User: A glutamate on this target meets the binder in two ways, pairing its backbone with a strand while a helix rests against it. The protein is a phosphoglycerate mutase from Bacteria candidate phyla, and its partner is a 63-residue minibinder.

Target: MVETTIIFLRHGAVKNDKRIIYGRLPGFPLSELGIEQVKKSAQSLSRYPISRIYTSPLLRTGQTAKILSKKLHLQPKISELLIEVKLIFQGMPIDEYKKKIQAHLYDQKYLKKGQESIGQIERRMLRFVKMIEKRHKNKTVLVVSHGDPIVILKAVTTGQKFTWEYKRDNYLITAGWMILKVVKDKFNWQNTS

Starting binder: NDEELEELAFAIVYEVVDYFAQDEGYEEVIVDYTLEGGILTIYLELIDPEGEVKLVTVIVRIN

In silico complex, binder last:
Amino acid sequence: MVETTIIFLRHGAVKNDKRIIYGRLPGFPLSELGIEQVKKSAQSLSRYPISRIYTSPLLRTGQTAKILSKKLHLQPKISELLIEVKLIFQGMPIDEYKKKIQAHLYDQKYLKKGQESIGQIERRMLRFVKMIEKRHKNKTVLVVSHGDPIVILKAVTTGQKFTWEYKRDNYLITAGWMILKVVKDKFNWQNTS
Amino acid sequence: NDEELEELAFAIVYEVVDYFAQDEGYEEVIVDYTLEGGILTIYLELIDPEGEVKLVTVIVRIN
């Protein structure tokens, strides 16, 4: 029986002196705290038989993957499928975003304005999982991505609706990780950060 | 300095990945890269909607 293990890790804390929603904007590296968080996670993750690292193409995830690479001696690959949600609100002050937008991000009025939908995110994340199953049979793969993509994948693979309440109750901390085990389209999640 | 060069290299990699995913419409863009002596070499595996694979190499001098 073929089992594929995928460890999804959220990037470390980001340096954000402007206190804006950084989304896919350039110029948002890991903070000093973020670097230390990832070093601690890398130490914990060294106990797993990780054979490959994949990362989102954004600076903060690339830097996270580089720290993991040094500890695990694995050169990461980049997959566009792992990228952060396309946020039409990137650049917005964080406090304003949390007050006015966060609970309503995926409402139809914003989807019509170009906000990436939950369904679009589900499709690309499931396509990534399918690629990993095909390429890494009976292996463990470490994957660096973002909060919403990971939690949306968890929701759809466990038959849950991705709502604001689900996101609030299931969100990963920075440099936190979850383990997904896949056997013939059956998904089993474990929280381990 | 080496950190700034690595950040620039990764920014270029992101732009290349985004171009193939968004402008050329490939469904999967999987990338390795090397950075040696100011030469950034980007190895792309591009998968179209039919599942056909194309291998592309992009070479960029940075610095």
């Amino acid at each position: 029986m073929v089992e594929t293990t995928i460890i999804f890790l959220r990037h470390g804390a980001v340096k954000n002196d402007k206190r804006i929603i950084y989304g896919r904007l350039p110029g948002f590296p890991l903070s000093e705290l973020g670097i230390e968080q990832v070093k601690k996670s890398a130490q914990s993750l060294s106990r797993y038989p990780i054979s490959r690292i994949y990362t989102s193409p954004l600076l903060r995830t690339g830097q996270t993957a580089k720290i993991l690479s040094k500890k695990l001696h694995l050169q990461p690959k980049i997959s566009e499928l792992l990228i952060e949600v396309k946020l039409i609100f990137q650049g917005m002050p964080i406090d304003e975003y949390k007050k006015k937008i966060q609970a309503h991000l995926y409402d139809q009025k914003y989807l019509k304005k170009g906000q990436e939908s939950i369904g679009q995110i589900e499709r690309r994340m499931l396509r990534f999982v399918k690629m990993i199953e095909k390429r890494h049979k009976n292996k463990t793969v470490l994957v660096v991505s973002h909060g919403d993509p990971i939690v949306i994948l968890k929701a759809v693979t466990t038959g849950q609706k991705f709502t604001w309440e689900y996101k609030r109750d299931n969100y990963l901390i920075t440099a936190g990780w979850m383990i997904l085990k896949v056997v013939k389209d059956k998904f089993n999640w474990q929280n381990t950060s | 300095n080496d950190e700034e060069l690595e950040e620039l290299a990764f920014a270029i990699v992101y732009e290349v990945v985004d171009y193939f995913a968004q402008d050329e419409g490939y469904e999967e863009v999987i990338v390795d890269y090397t950075l040696e002596g100011g030469i950034l070499t980007i190895y792309l595996e591009l998968i179209d909607p039919e599942g056909e694979v194309k291998l592309v190499t992009v070479i960029v001098r940075i610095n």

How do they fit together?

Model: Every structure and binding outcome here is computed, and none is measured. That glutamate is the target's E80. The binder's first strand runs alongside target I78 and E80, while its first helix covers target P57, L58 and L59. Each design is compared with the current lead, the best so far.

User: The first design is E27D. Binder E27 lies against target R127 in a salt bridge. What happens?

Model: It is inferior by the score. D27 only grazes target L81 and R127, and binder E28 loses its own bridge to R127. The shorter acid may disturb the local arrangement in this design.

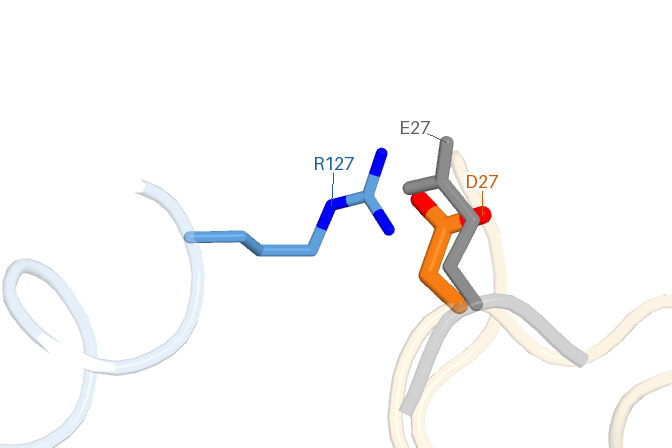
E27D beside target R127, with the old side chain gray, the new one orange and the target blue. The close-ups each come from a single predicted structure, whose polar contacts are dashed; some don't hold up in repeat predictions, and the text doesn't count them.

User: What about Q22E? That helix glutamine just brushes target E80.

Model: The edit is predicted to be advantageous and enters the lead. E22 puts a negative charge near the target's negative E80, which would normally repel, so the contacts do not explain the gain.

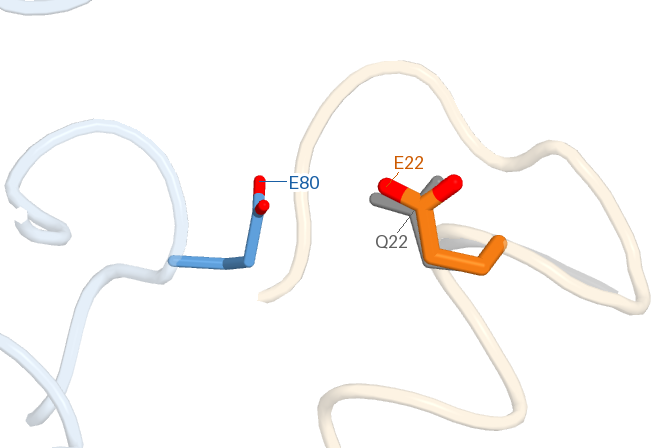
Q22E near target E80.

User: Next is A11E, where the helix alanine has no consistent contact with the target.

Model: This design is superior by the score and becomes the lead. E11 reaches target P26 and hydrogen-bonds to the backbone of G27. Gripping that loop probably outweighs the loss of binder D32's bridge to target K77.

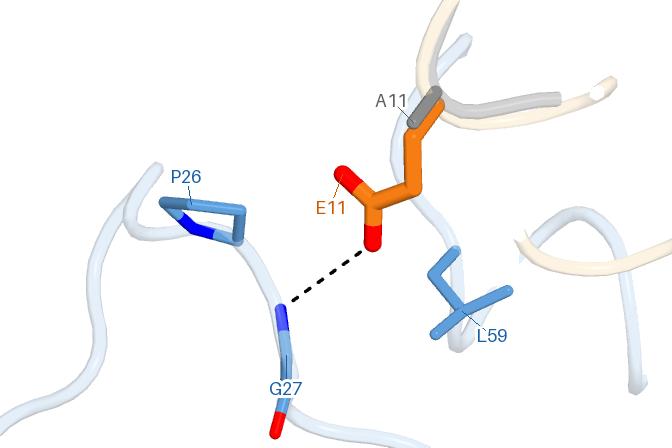
A11E with target P26, G27 and L59.

User: Now E6D, F10V and E28R together. Binder E6 bridges to target K66, F10 covers P57, L58, L59, G62 and I78, and E28 touches L81 and R127.

Model: The combination is predicted to be severely damaging, and no reliable complex emerges. Valine may underfill the hydrophobic patch, aspartate may fall short of K66, and arginine may repel R127, but the blame cannot be divided.

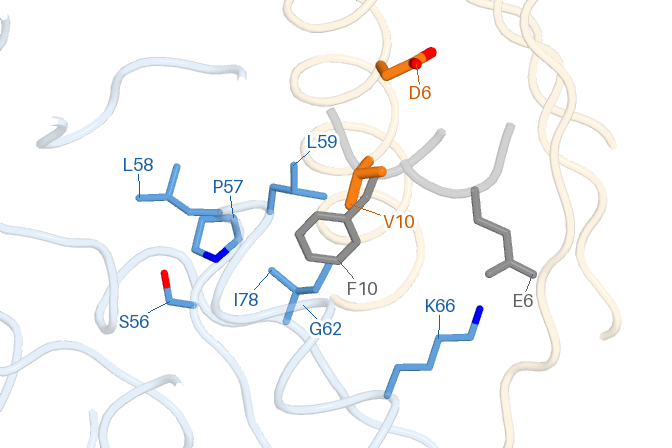
F10V and E6D with target P57, L58, L59, G62, K66 and I78.

User: How does V29W fare? This strand valine shares a backbone hydrogen bond with target E80.

Model: It is far inferior by the score, and the binder's placement becomes uncertain. A bulky indole probably cannot fit without upsetting the strand pairing.

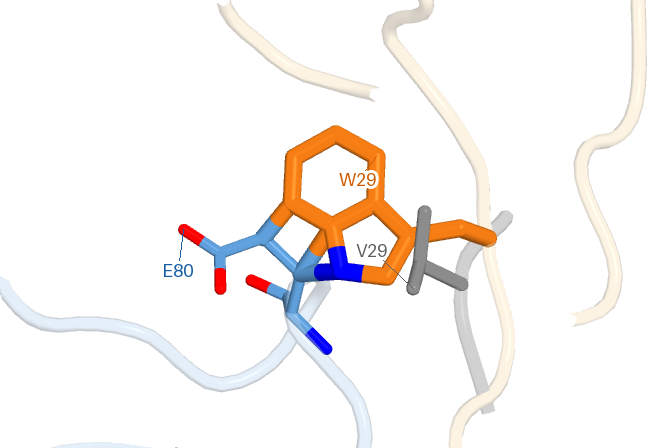
V29W beside target E80.

User: And V17N, on the helix, where valine rests against target P57 and E80?

Model: Heavy damage is predicted, with no dependable docking. Asparagine is polar and a poor helix former, so it likely suits this packed spot badly.

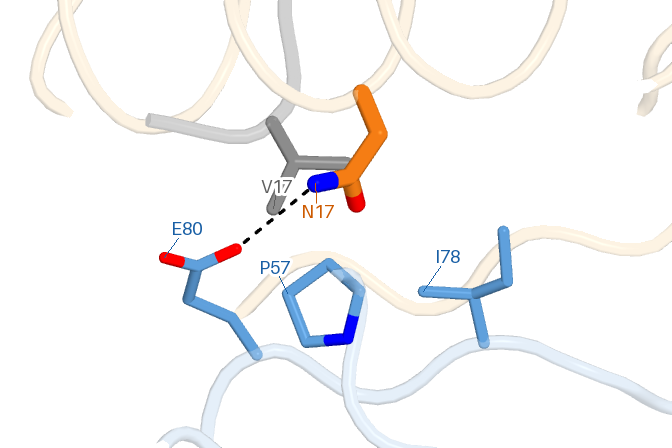
V17N with target P57, I78 and E80.

User: E45K changes the second strand, where glutamate forms a salt bridge with target R135.

Model: By the score, this is greatly inferior. K45 sets a positive charge beside R135, presumably turning attraction into repulsion.

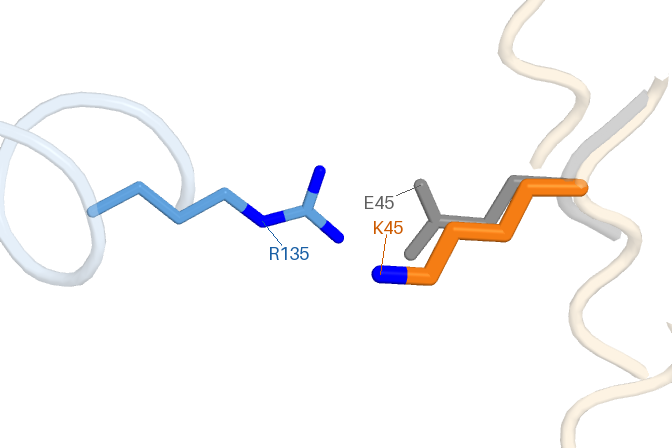
E45K facing target R135.

User: What does I30E do? The strand isoleucine sits against target K77 and M131.

Model: It is predicted to be very damaging to the current lead. E30 keeps both contacts and adds a salt bridge to target R135, while binder E11 picks up target L59. Those contacts do not explain the drop, though the new charge may be costly in these particular surroundings.

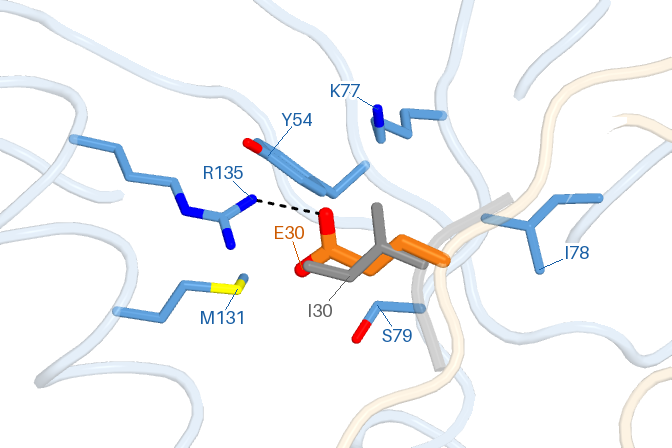
I30E with target K77, S79, M131 and R135.

User: Suppose I30E comes with F10A and E11I. In the lead, I30 touches target K77 and M131, F10 covers the patch around L59, and E11 holds the P26 and G27 loop.

Model: That design is also far inferior by the score, with no trustworthy binding arrangement. Alanine offers little packing, and isoleucine's side chain cannot hydrogen-bond. Since I30E alone already harms this lead, the cost of the other edits is unclear.

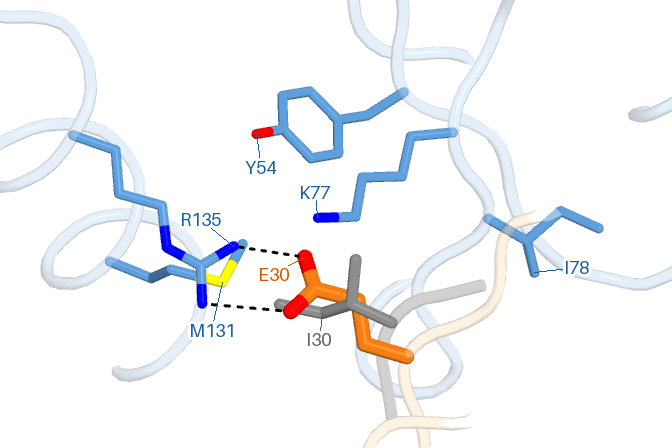
I30E, one of this design's edits, with target K77, M131 and R135.

User: Then D32V? In the current lead, this strand aspartate hardly meets target P76 and K77.

Model: The edit is predicted to be advantageous and is carried forward. V32 settles against K77. Valine favors strands and can lie along the hydrocarbon part of lysine, which may be worth more than an unengaged acid.

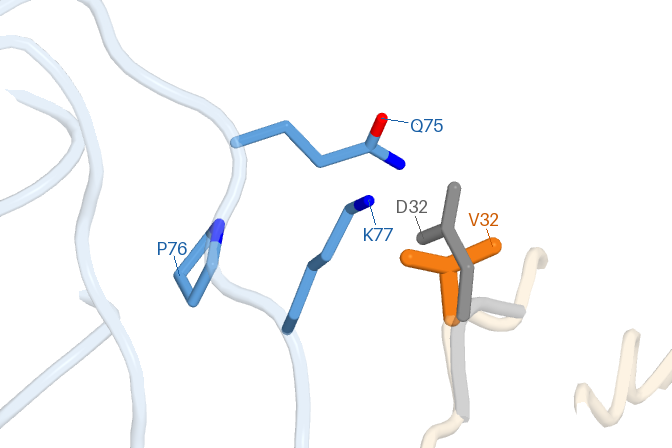
D32V with target P76 and K77.

User: Consider E7R, F10W and E27D. Binder E7 touches target L59, F10 spans P57, L58, L59, G62 and I78, and E27 bridges to R127.

Model: Together they are predicted to be tolerated, leaving the lead unchanged. R7 adds target P29, W10 keeps the patch apart from L58, and binder E11 loses its bond to G27. D27 does bridge to R127 here, so aspartate's reach seems to depend on context. Gains and losses may cancel.

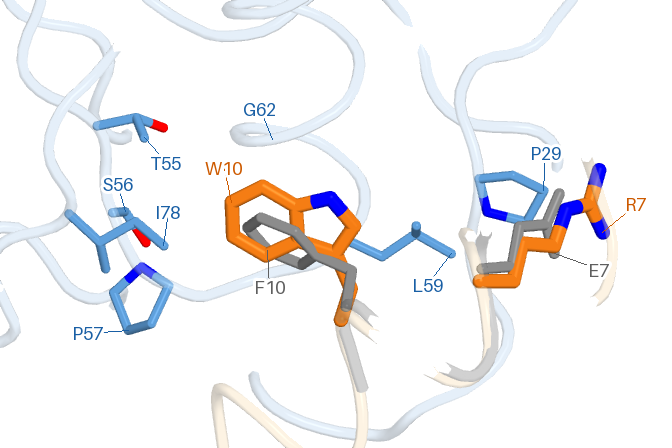
F10W and E7R with target P29, P57, L59, G62 and I78.

User: What of V29L, at the valine whose backbone pairs with target E80?

Model: It is inferior by the score. L29 loses that bond and only skims target I78, S79 and E80, while binder E28 shifts from L81 and R127 to M131. Together with the tryptophan result, this suggests that larger side chains dislodge the strand.

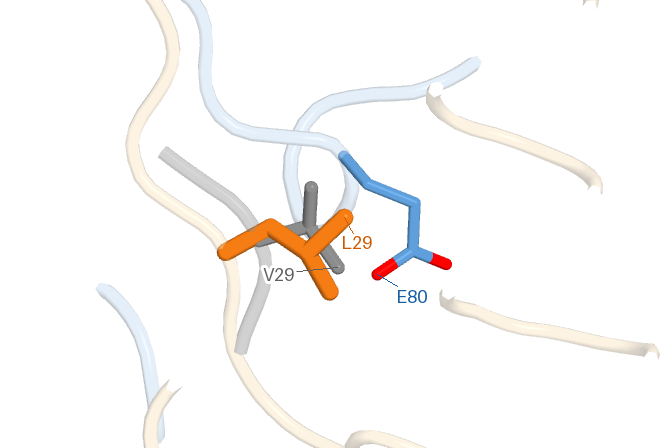
V29L beside target E80.

User: I30F puts a ring in place of the isoleucine against target K77 and M131.

Model: That is predicted to be strongly damaging. F30 keeps those contacts and adds target S79, and binder E45 gains a bridge to K77. The contacts give no clear cause, although the rigid ring may be awkward here.

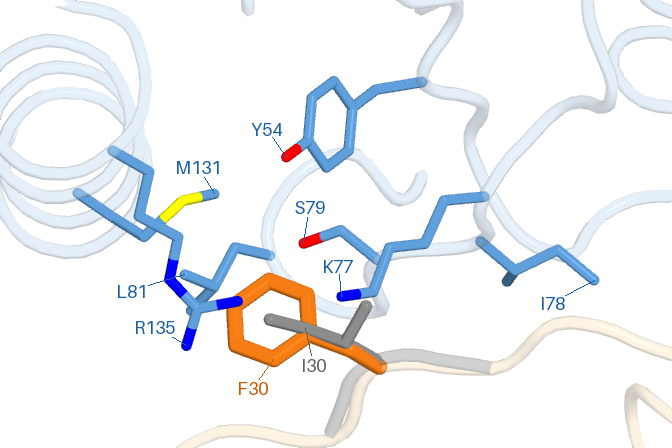
I30F with target K77, S79, M131 and R135.

User: How about F10M, replacing the ring that covers target P57, L58, L59, G62 and I78?

Model: Methionine is superior by the score, giving a new lead. M10 touches target L59, G62 and Q63, giving up P57, L58 and I78. Its flexible chain may follow the target's helix more comfortably than a ring does.

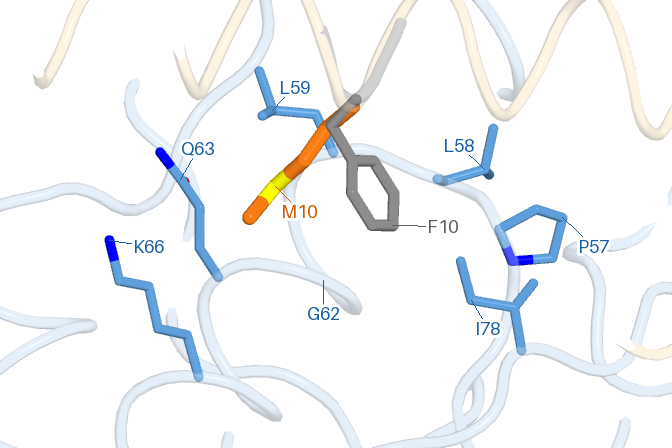
F10M with target P57, L58, L59, G62, Q63 and I78.

User: And E7R alone, where the helix glutamate leans on target L59?

Model: It is predicted to be tolerated, with no real change, so E7 stays. R7 keeps L59 and adds target P29. Either long side chain can apparently supply the packing, whatever its charge.

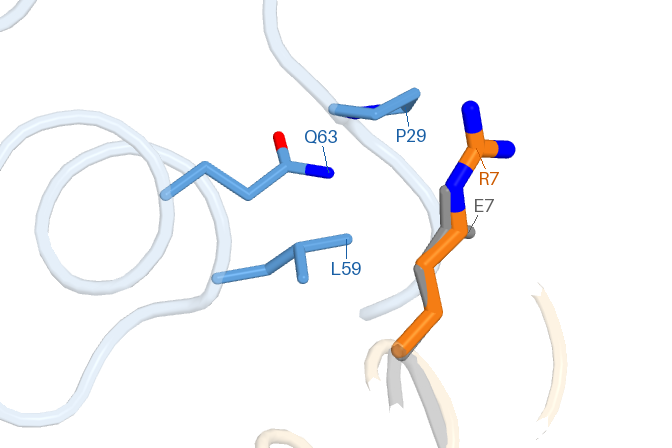
E7R with target P29, L59 and Q63.

User: Now I30E, V31A and I47V. Binder I30 touches target K77 and M131, V31 packs against I78 and pairs with its backbone, and I47 barely reaches R135.

Model: This set is predicted to be advantageous, and all three edits join the lead. E30 lies against target K77, S79 and M131 and bridges to both K77 and R135. Binder E45 switches from R135 to K77, A31 keeps both interactions with I78, and V47 grazes R127.

The smaller side chains may let this charge network settle. However, the lead has also gained V32 and M10 since I30E appeared alone, so no single edit can take the credit.

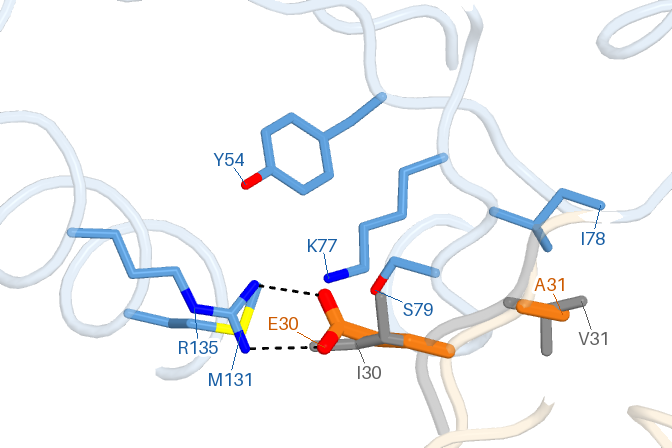
I30E and V31A with target K77, I78, S79, M131 and R135.

User: What about E27S, removing the glutamate that bridges to target R127?

Model: The design is about level by the score, and the lead keeps E27. S27 has only glancing contact with target L81 and R127. That bridge therefore seems dispensable here, and its loss alone may not explain the earlier E27D result.

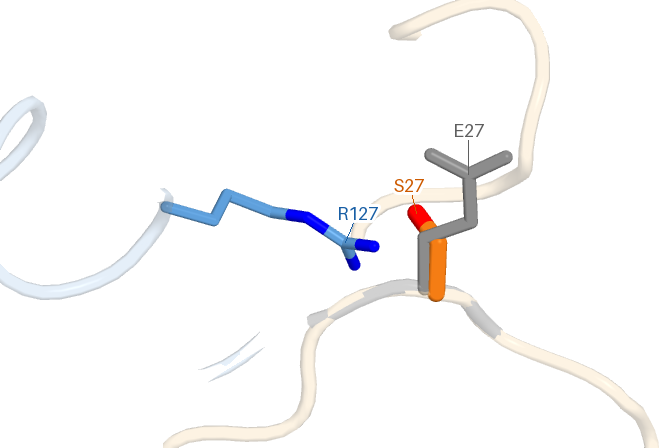
E27S beside target R127.

User: Which design is best overall, and what does this target want?

Model: The best carries F10M, A11E, Q22E, I30E, V31A, D32V and I47V, and it is far superior to the start by the score, with a confidently predicted interface.

Final binder: NDEELEELAMEIVYEVVDYFAEDEGYEEVEAVYTLEGGILTIYLELVDPEGEVKLVTVIVRIN

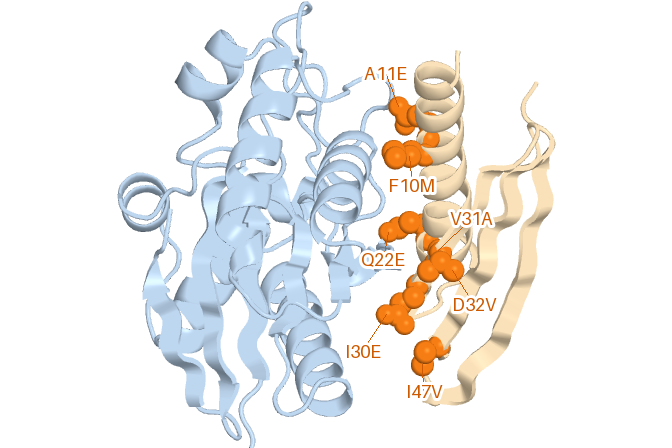
The final complex, with the target pale blue, the binder pale orange and the changed side chains as orange spheres.

The predictions favor a binder strand paired with the backbone of target I78 and E80. That means compact valine at binder position 29, valine or alanine at 31, and valine at 32 against target K77.

On the binder's helix, they favor a sizeable hydrophobic residue at 10, preferably methionine, over target L59 and G62. They also favor valine at 17 against P57 and glutamate at 11 reaching the G27 backbone. Y14 and Y33 pack on the target in both the starting and final designs, but are never varied. Glutamate at 22 is preferred for unclear reasons.

Near target K77 and R135, the predictions favor an acid at binder position 45, with glutamate at 30 only in the final combination. Position 7 accepts either charge, and 27 can do without its salt bridge. They disfavor larger residues at 29, phenylalanine at 30, asparagine at 17 and a positive charge at 45.